# Mutating a minibinder against a flavin reductase family protein

The target, a flavin reductase family protein from Actinomycetota: MDVTELGGFAAGGRPVGPGGRQTDEQDDLQRRSAPTIDTARYREVLGHFATGVAVVTTADDDGPAGFTCQAFNALSLEPALVVFAPSRMSLTWPRIETTRVFCGNILSESQEALGRVFATKSDRKFEGVGWRPGTTGSPILHDALAWVECRLEVAHDGGDHLVAIGRVLDMGVGKGHPLVFYRGGFGRFEA

The starting binder, 82 residues long: SIIFSFSSSSFSIKDLLRDLEGLQKEAKDASPAEISKAVRDYFEYIIKTNPDFKLIAYLKRLLDFLKDKSDEQVADILFSEI

This is the structural model for those sequences.
Amino acid sequence: MDVTELGGFAAGGRPVGPGGRQTDEQDDLQRRSAPTIDTARYREVLGHFATGVAVVTTADDDGPAGFTCQAFNALSLEPALVVFAPSRMSLTWPRIETTRVFCGNILSESQEALGRVFATKSDRKFEGVGWRPGTTGSPILHDALAWVECRLEVAHDGGDHLVAIGRVLDMGVGKGHPLVFYRGGFGRFEA
Amino acid sequence: SIIFSFSSSSFSIKDLLRDLEGLQKEAKDASPAEISKAVRDYFEYIIKTNPDFKLIAYLKRLLDFLKDKSDEQVADILFSEI
């Protein structure tokens, strides 16, 4: 869970054209600097939005790769789209940029340890981890509560993260109950 | 081999992951300024010494993104969890 900045829009030398013309009042609002938000307070407040936990995976010539992501959500029914927010520090993301495919593995409550490992920079994340390649070649993790195989559609700047949109190619469900993330900690859903 | 300190082995994604894991562990007691310097110095070093590394363009983009960030922001990005 890390959305550290709600910033402006500009990416990698890519021009950002002016949107539709705005009134003088809107122009003034656009020029006002946002207040500085304390990162700890930001995390405290936003952590109240409980989420599931996903491990987003891909695979290339260097083998499987993946990272833990709590900002993984449904986006659209038609076309069927998902959205997730990889950190700019992610070393999995540039491999997804190249492969153009990924799997969102929604974790079950029994997979807290796996969720913690995939949140690290370890080069041994997949040791002892059961998985199979999906139709995209992306790892579908054994015992996942659900999985969604996607083609990468587009990614937009989102400050210190990206906003990545995937088109759903295949999906399925497993058994169990979800791993929950709440106020910086892992938990369970009790029905 | 071990004795070939300037071996033909190229810098790999595994090497980068190991280094970043180590940096995170060392940085948990460090000030934001120390963390920011370590992160920038490390990426600059890798870019300079490993021009053929497969993620080099990505590291350059990341450094460029970080150049106008405060030390606290850089530290926060390094320690970002999911």
């Amino acid at each position: 869970m890390d959305v550290t900045e709600l910033g402006g829009f500009a990416a990698g030398g890519r021009p950002v054209g002016p949107g539709g013309r705005q009134t003088d009042e809107q122009d003034d609002l656009q020029r006002r600097s946002a207040p500085t938000i304390d990162t700890a307070r930001y995390r405290e407040v936003l952590g109240h939005f409980a989420t599931g936990v996903a491990v987003v995976t891909t695979a290339d010539d260097d083998g499987p790769a993946g990272f833990t992501c709590q900002a993984f959500n449904a986006l659209s029914l038609e076309p069927a789209l998902v959205v997730f927010a990889p950190s700019r520090m992610s070393l999995t993301w540039p491999r997804i940029e190249t492969t153009r495919v990924f799997c969102g593995n929604i974790l079950s409550e029994s997979q807290e340890a796996l969720g913690r490992v995939f949140a690290t920079k370890s080069d041994r994340k997949f040791e002892g981890v059961g998985w199979r390649p999906g139709t995209t070649g992306s790892p579908i993790l054994h015992d996942a509560l659900a999985w969604v195989e996607c083609r990468l559609e587009v990614a937009h700047d989102g400050g210190d993260h990206l906003v990545a949109i995937g088109r759903v190619l295949d999906m399925g469900v497993g058994k169990g109950h979800p791993l929950v993330f709440y106020r910086g900690g892992f938990g369970r859903f009790e029905a | 081999s071990i004795i070939f300190s300037f071996s033909s082995s190229s810098f790999s994604i595994k090497d980068l992951l190991r280094d970043l894991e180590g940096l995170q562990k060392e940085a948990k007691d460090a000030s934001p300024a120390e963390i920011s310097k370590a992160v920038r110095d490390y990426f600059e070093y890798i870019i300079k010494t490993n021009p053929d590394f497969k993620l080099i363009a990505y590291l350059k983009r990341l450094l460029d993104f970080l150049k106008d960030k405060s030390d606290e922001q850089v530290a926060d990005i390094l320690f970002s969890e999911i």

The site on the target centers on a loop running from Arg88 to Leu91 and the helix after it, which carries Trp93, Pro94, Arg95 and Glu97. Around them lie Asp62, Asp160 and the stretch from Ala119 to Asp123.

All structures and binding effects here are computed predictions, with no experimental measurements behind them. Each trial mutates the binder and compares it with the current lead, initially the starting design.

## Trial 1

Q: Binder Lys14 rests against target Asp123, Lys54 forms a salt bridge with target Asp62, and Glu81 has no steady partner. What does Lys14Tyr+Lys54Tyr+Glu81Lys do?

A: The variant is a much poorer predicted binder, with no reliable placement on the target. Losing two positive charges near aspartates may contribute, but no single mutation can be blamed.

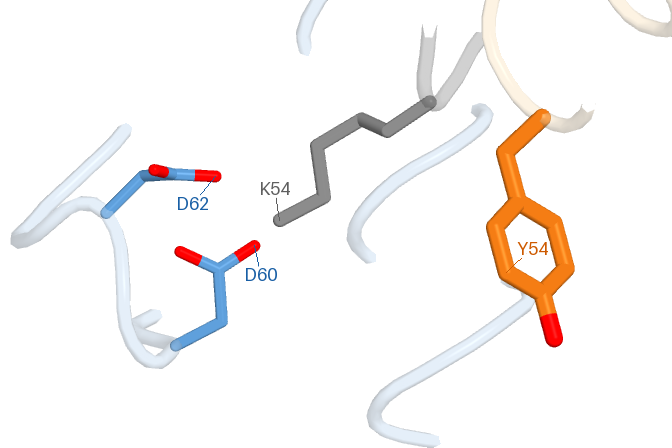
Lys54Tyr overlaid on the lead's pose near target Asp60 and Asp62, with the old side chain gray, the new one orange and target residues blue. The close-ups each come from a single predicted structure, whose polar contacts are dashed; the description keeps to bonds found in a majority of the models.

## Trial 2

Q: Can Lys54Arg alone stand in for the lysine paired with target Asp62?

A: It is predicted to destabilize the complex greatly, leaving the binder's position uncertain. Arginine keeps the charge, so its broader tip may be the trouble.

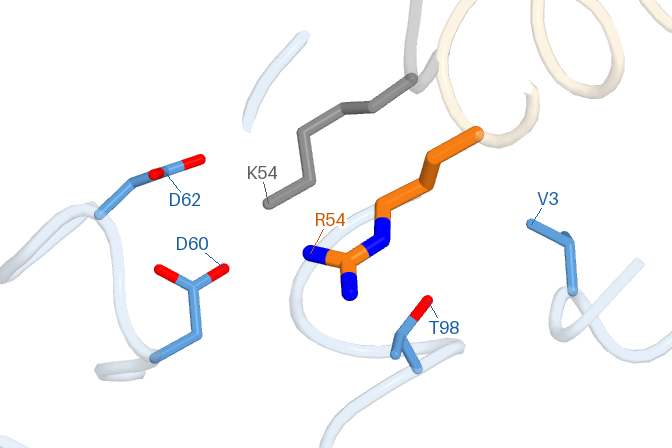
Lys54Arg with target Asp60, Asp62 and Thr98.

## Trial 3

Q: Binder Ser5 sits in a loop without steady target contact. Does Ser5Lys matter?

A: Predicted binding is essentially unchanged. The lysine finds no lasting partner either, and the lead stays.

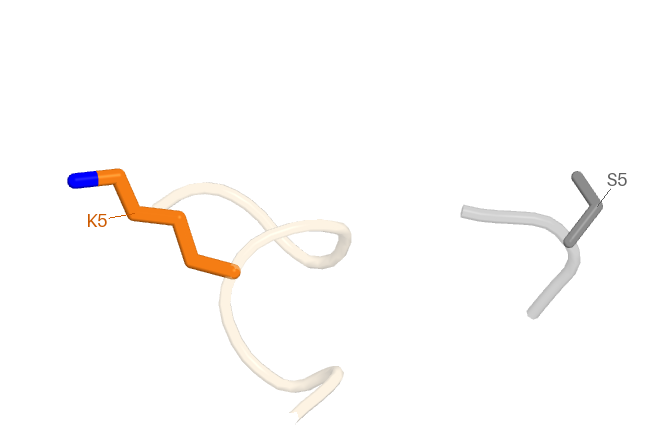
Ser5Lys, with no target residue close enough to draw.

## Trial 4

Q: Leu78, in the binder's fourth helix, only grazes target Met89. What about Leu78Lys?

A: This is a far poorer predicted binder, and no dependable pose emerges. A charge may be unwelcome beside the greasy methionine, or the leucine may support the binder's own fold.

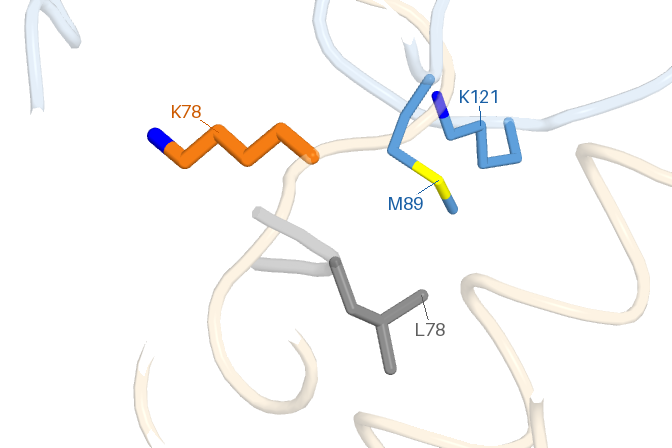
Leu78Lys overlaid on the lead's pose, with target Met89 and Lys121.

## Trial 5

Q: Binder Leu62 lies against target Arg88 and Met89, Glu81 is unpaired, and Ile82 meets target Thr68, Cys69, Gln70 and Phe181. How does Leu62Tyr+Glu81Gln+Ile82Leu fare?

A: The trio is predicted to destabilize the complex, and its docking is uncertain. Two packed side chains change shape and may no longer fit, though their effects cannot be separated.

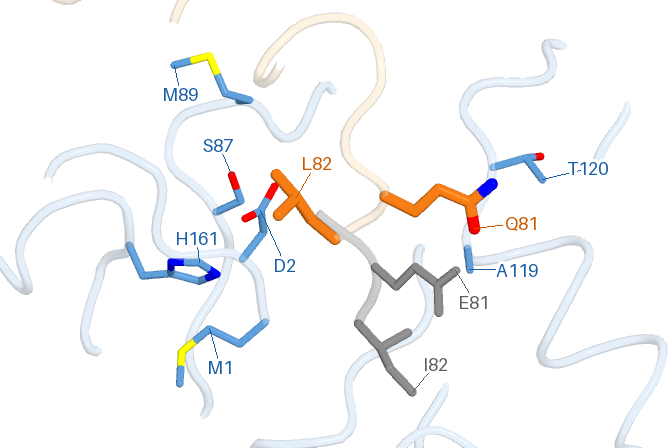
Ile82Leu and Glu81Gln, with target residues including Met89, Ala119 and Thr120.

## Trial 6

Q: Ile77, in the binder's fourth helix, touches target Met89 and Asp160. What follows from Ile77Met?

A: The result is a much better predicted binder and becomes the current lead. Met77 keeps both partners, while binder Phe43 loses touch with target Met89. The contacts alone do not explain the gain, but a flexible, unbranched chain may settle here more easily than isoleucine.

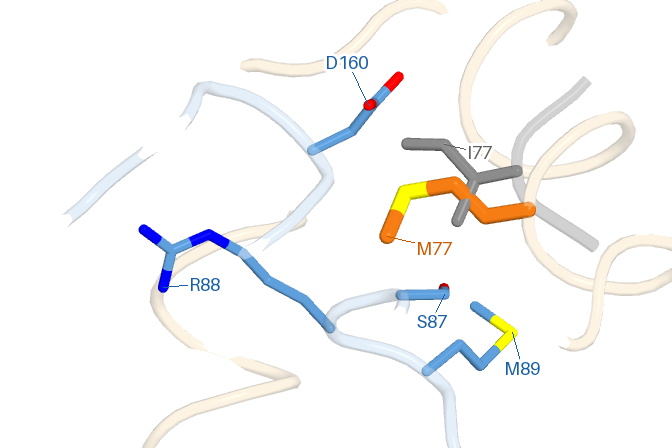
Ile77Met among target Ser87, Arg88, Met89 and Asp160.

## Trial 7

Q: In the current lead, Glu81 rests on target Ala119. What does Glu81Asn change?

A: Predicted binding stays about level, so the mutation is not kept. Asparagine holds the contact and adds a hydrogen bond to the backbone of target Ala119, perhaps merely replacing a bond to water.

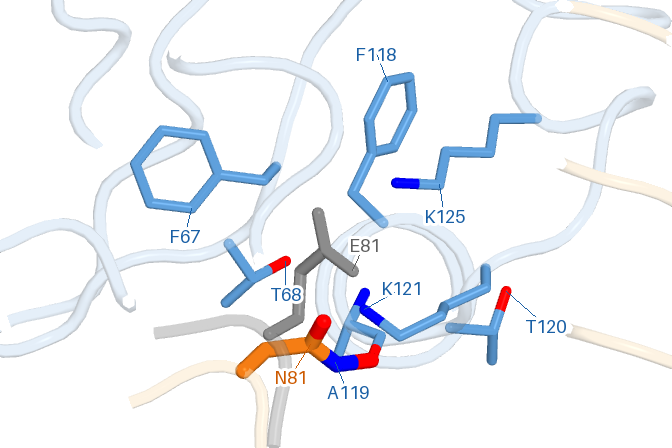
Glu81Asn near target Phe118, Ala119 and Thr120.

## Trial 8

Q: Binder Lys54 now bridges to both Asp60 and Asp62 of the target. How does Lys54Arg behave in this setting?

A: Again it is predicted to destabilize the complex severely, with no trustworthy pose. The repeat suggests a problem with arginine itself, although the cause remains unclear.

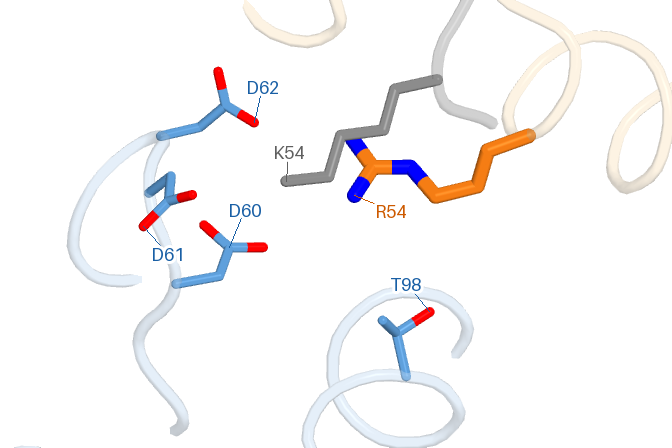
Lys54Arg overlaid on the lead's pose, with target Asp60, Asp61 and Asp62.

## Trial 9

Q: Glu21, in the binder's first helix, sits near the like charge of target Asp123. What happens with Glu21Arg?

A: The charge reversal gives a far poorer predicted binder. Arginine only brushes target Thr120, Lys121 and Ser122, and forms no salt bridge with Asp123. Repulsion from target Lys121 is one possible reason.

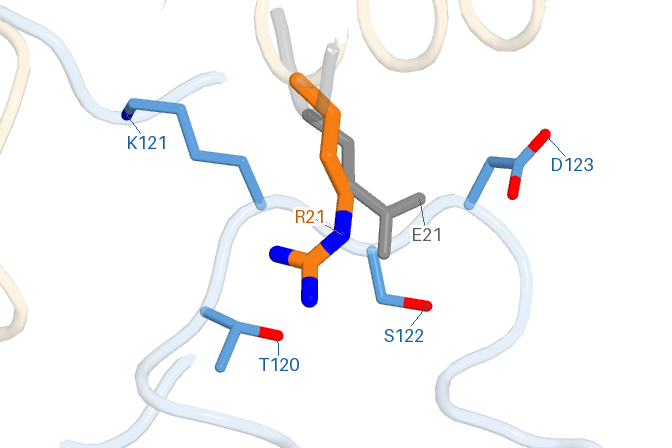
Glu21Arg beside target Thr120 through Asp123.

## Trial 10

Q: What does Glu81Pro do to the binder's tail, where the glutamate touches target Ala119?

A: It makes little difference to predicted binding and is set aside. Proline keeps that contact, and binder Glu21 gains a salt bridge with target Arg124. Position 81 apparently can do without its charge.

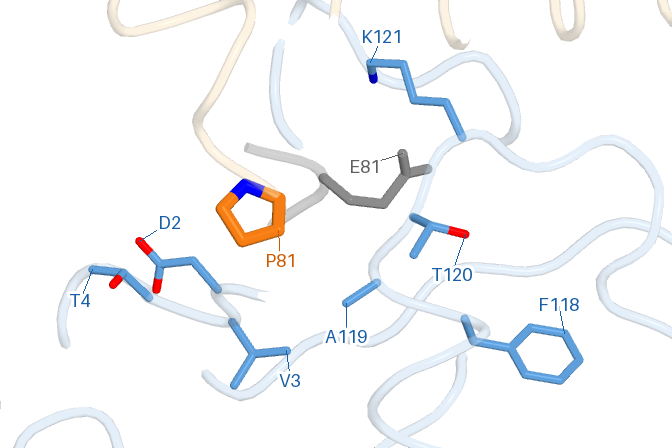
Glu81Pro near target Phe118, Ala119 and Thr120.

## Trial 11

Q: Leu55, in a binder loop, leans on target Pro94. What is the effect of Leu55His?

A: It is predicted to stabilize the complex and becomes the current lead. Histidine touches target Pro94 and Arg95 and hydrogen bonds to the Pro94 backbone, so a ring that is also polar may suit this spot.

Elsewhere, binder Lys14 gains contact and a hydrogen bond with the backbone of target Asp62, and Ile82 reaches target Ala119. Binder Leu20 leaves target Lys121, and Lys54 loses both salt bridges, which suggests they are dispensable.

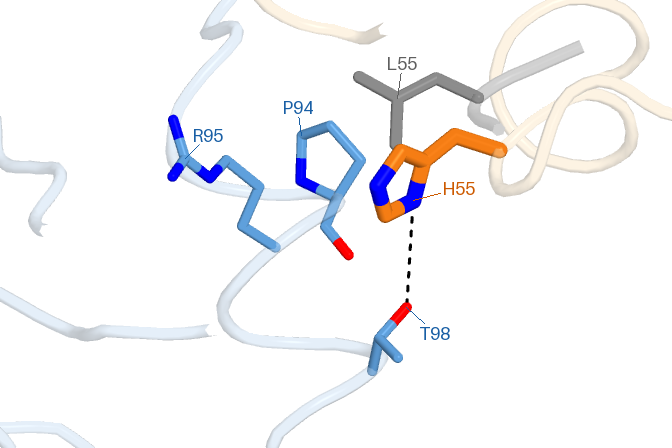
Leu55His with target Pro94, Arg95 and Thr98.

## Trial 12

Q: Binder Leu17 touches target Leu91 and Asp123, while Glu21 meets target Ser122 near Asp123. Binder Tyr58 rests on target Arg88 and Pro94 and hydrogen bonds to the backbones of Arg88 and Ser90. What comes of Leu17Ile+Glu21Asp+Tyr58Phe?

A: Together they make a better predicted binder, and all three carry forward. Ile17 keeps the same partners, and Asp21 shifts to target Lys121, still near Asp123. Phe58 gives up the hydrogen bonds and nestles against target Leu91, Trp93 and Pro94, while binder Ile82 loses a contact with target Phe186. Nonpolar packing may make up for the lost bonds, but no one mutation can be credited.

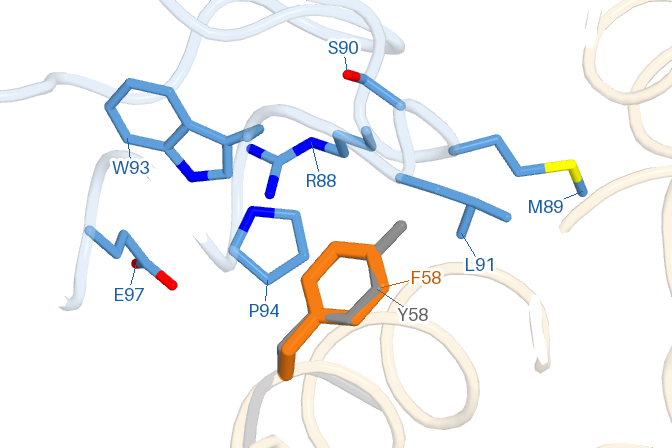
Tyr58Phe with target residues including Leu91, Trp93 and Pro94.

## Trial 13

Q: Binder Lys14 touches target Asp62 and hydrogen bonds to its backbone. Does Lys14Asn alter the picture?

A: The variant is a comparable predicted binder, and the lead stands. Asparagine keeps the hydrogen bond without the packing, so length and charge seem optional here.

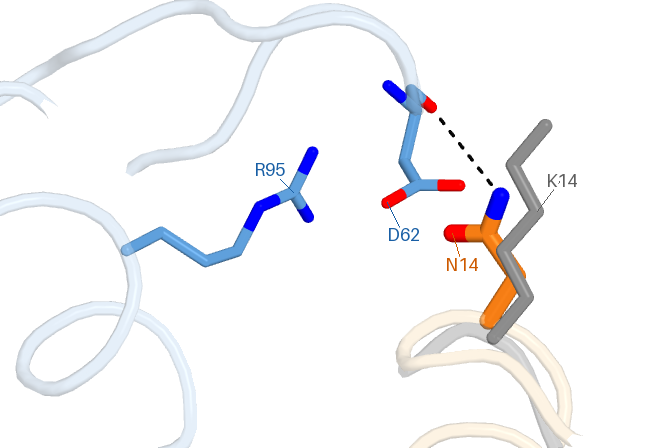
Lys14Asn near target Asp62 and Arg95.

## Trial 14

Q: What if Glu81Asp shortens the binder side chain resting on target Ala119?

A: Predicted stability hardly moves, and glutamate stays. Aspartate only skims target Ala119, while binder Ile82 regains target Phe186. The Ala119 contact probably contributes little.

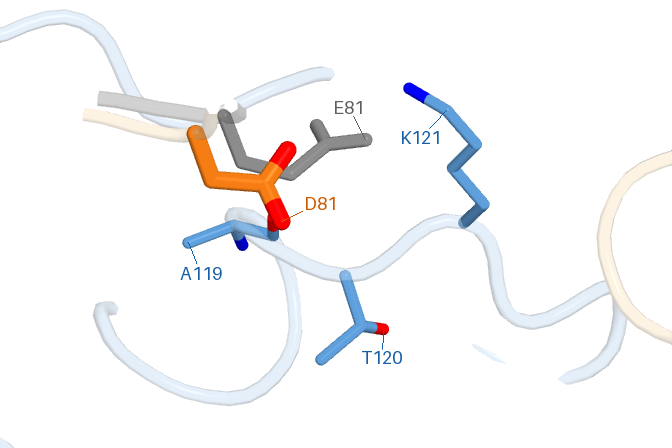
Glu81Asp with target Ala119, Thr120 and Lys121.

## Trial 15

Q: Binder Asp21 lies against target Lys121, close to Asp123. How does Asp21Tyr compare?

A: The two are about even in predicted binding, so aspartate remains. Tyrosine touches target Lys121 and Ser122 and removes the like-charge pairing, which suggests that pairing costs little.

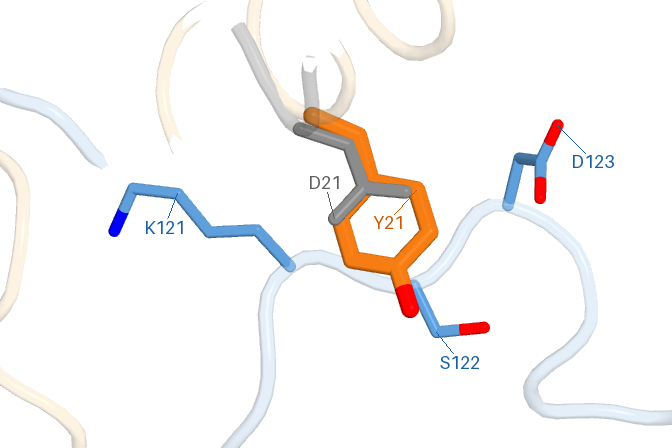
Asp21Tyr beside target Lys121, Ser122 and Asp123.

## Trial 16

Q: Arg61, in the binder's third helix, forms a salt bridge with target Glu97. What does Arg61Lys do?

A: Predicted binding is much the same, and the lead is unchanged. Lysine keeps the bridge, so either positive side chain appears to serve.

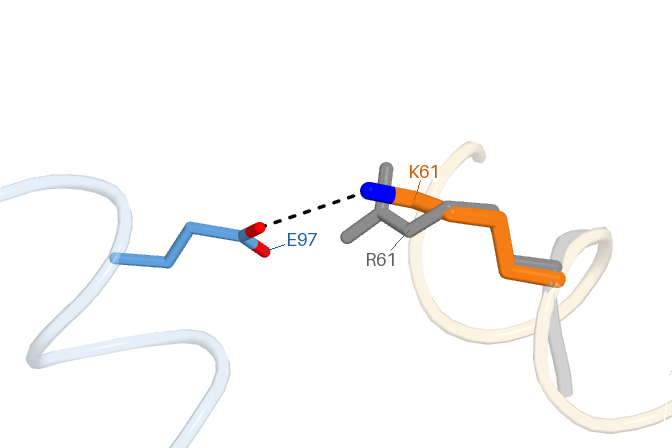
Arg61Lys with target Glu97.

## The final design

The best design comes from trial 12 and carries Leu17Ile+Glu21Asp+Leu55His+Tyr58Phe+Ile77Met. It is a far better predicted binder than the start, with a confidently modelled interface.

Its sequence: SIIFSFSSSSFSIKDLIRDLDGLQKEAKDASPAEISKAVRDYFEYIIKTNPDFKHIAFLKRLLDFLKDKSDEQVADMLFSEI

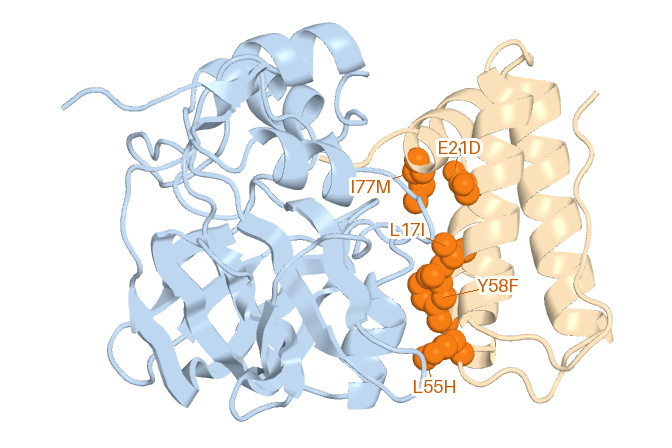
The final complex, with the target pale blue, the binder pale orange and mutated side chains as orange spheres.

## What this target wants

The predictions favor nonpolar side chains around target Met89 and Leu91. Binder Leu62, Leu66, Met77 and Leu78 surround Met89, with methionine strongly preferred to isoleucine at 77. Binder Leu16, Ile17, Leu20 and Phe58 cover Leu91. Binder Phe65 adds packing on target Arg88 and Asp160, and Ile82 on target Thr68, Gln70 and Phe181.

Histidine is favored over leucine at binder position 55, against target Pro94 and Arg95, though its hydrogen bond is not seen in the final model. Binder Arg18, Arg61 and Asp76 pair with target Asp123, Glu97 and Arg43, respectively. Only Arg61 among these is tested, and lysine does as well.

Binder positions 5, 14 and 81 tolerate the single mutations tried, and 21 accepts an acid or tyrosine. The predictions argue against arginine at 21 or 54 and lysine at 78, and they urge caution in reshaping Leu62 and Ile82 together.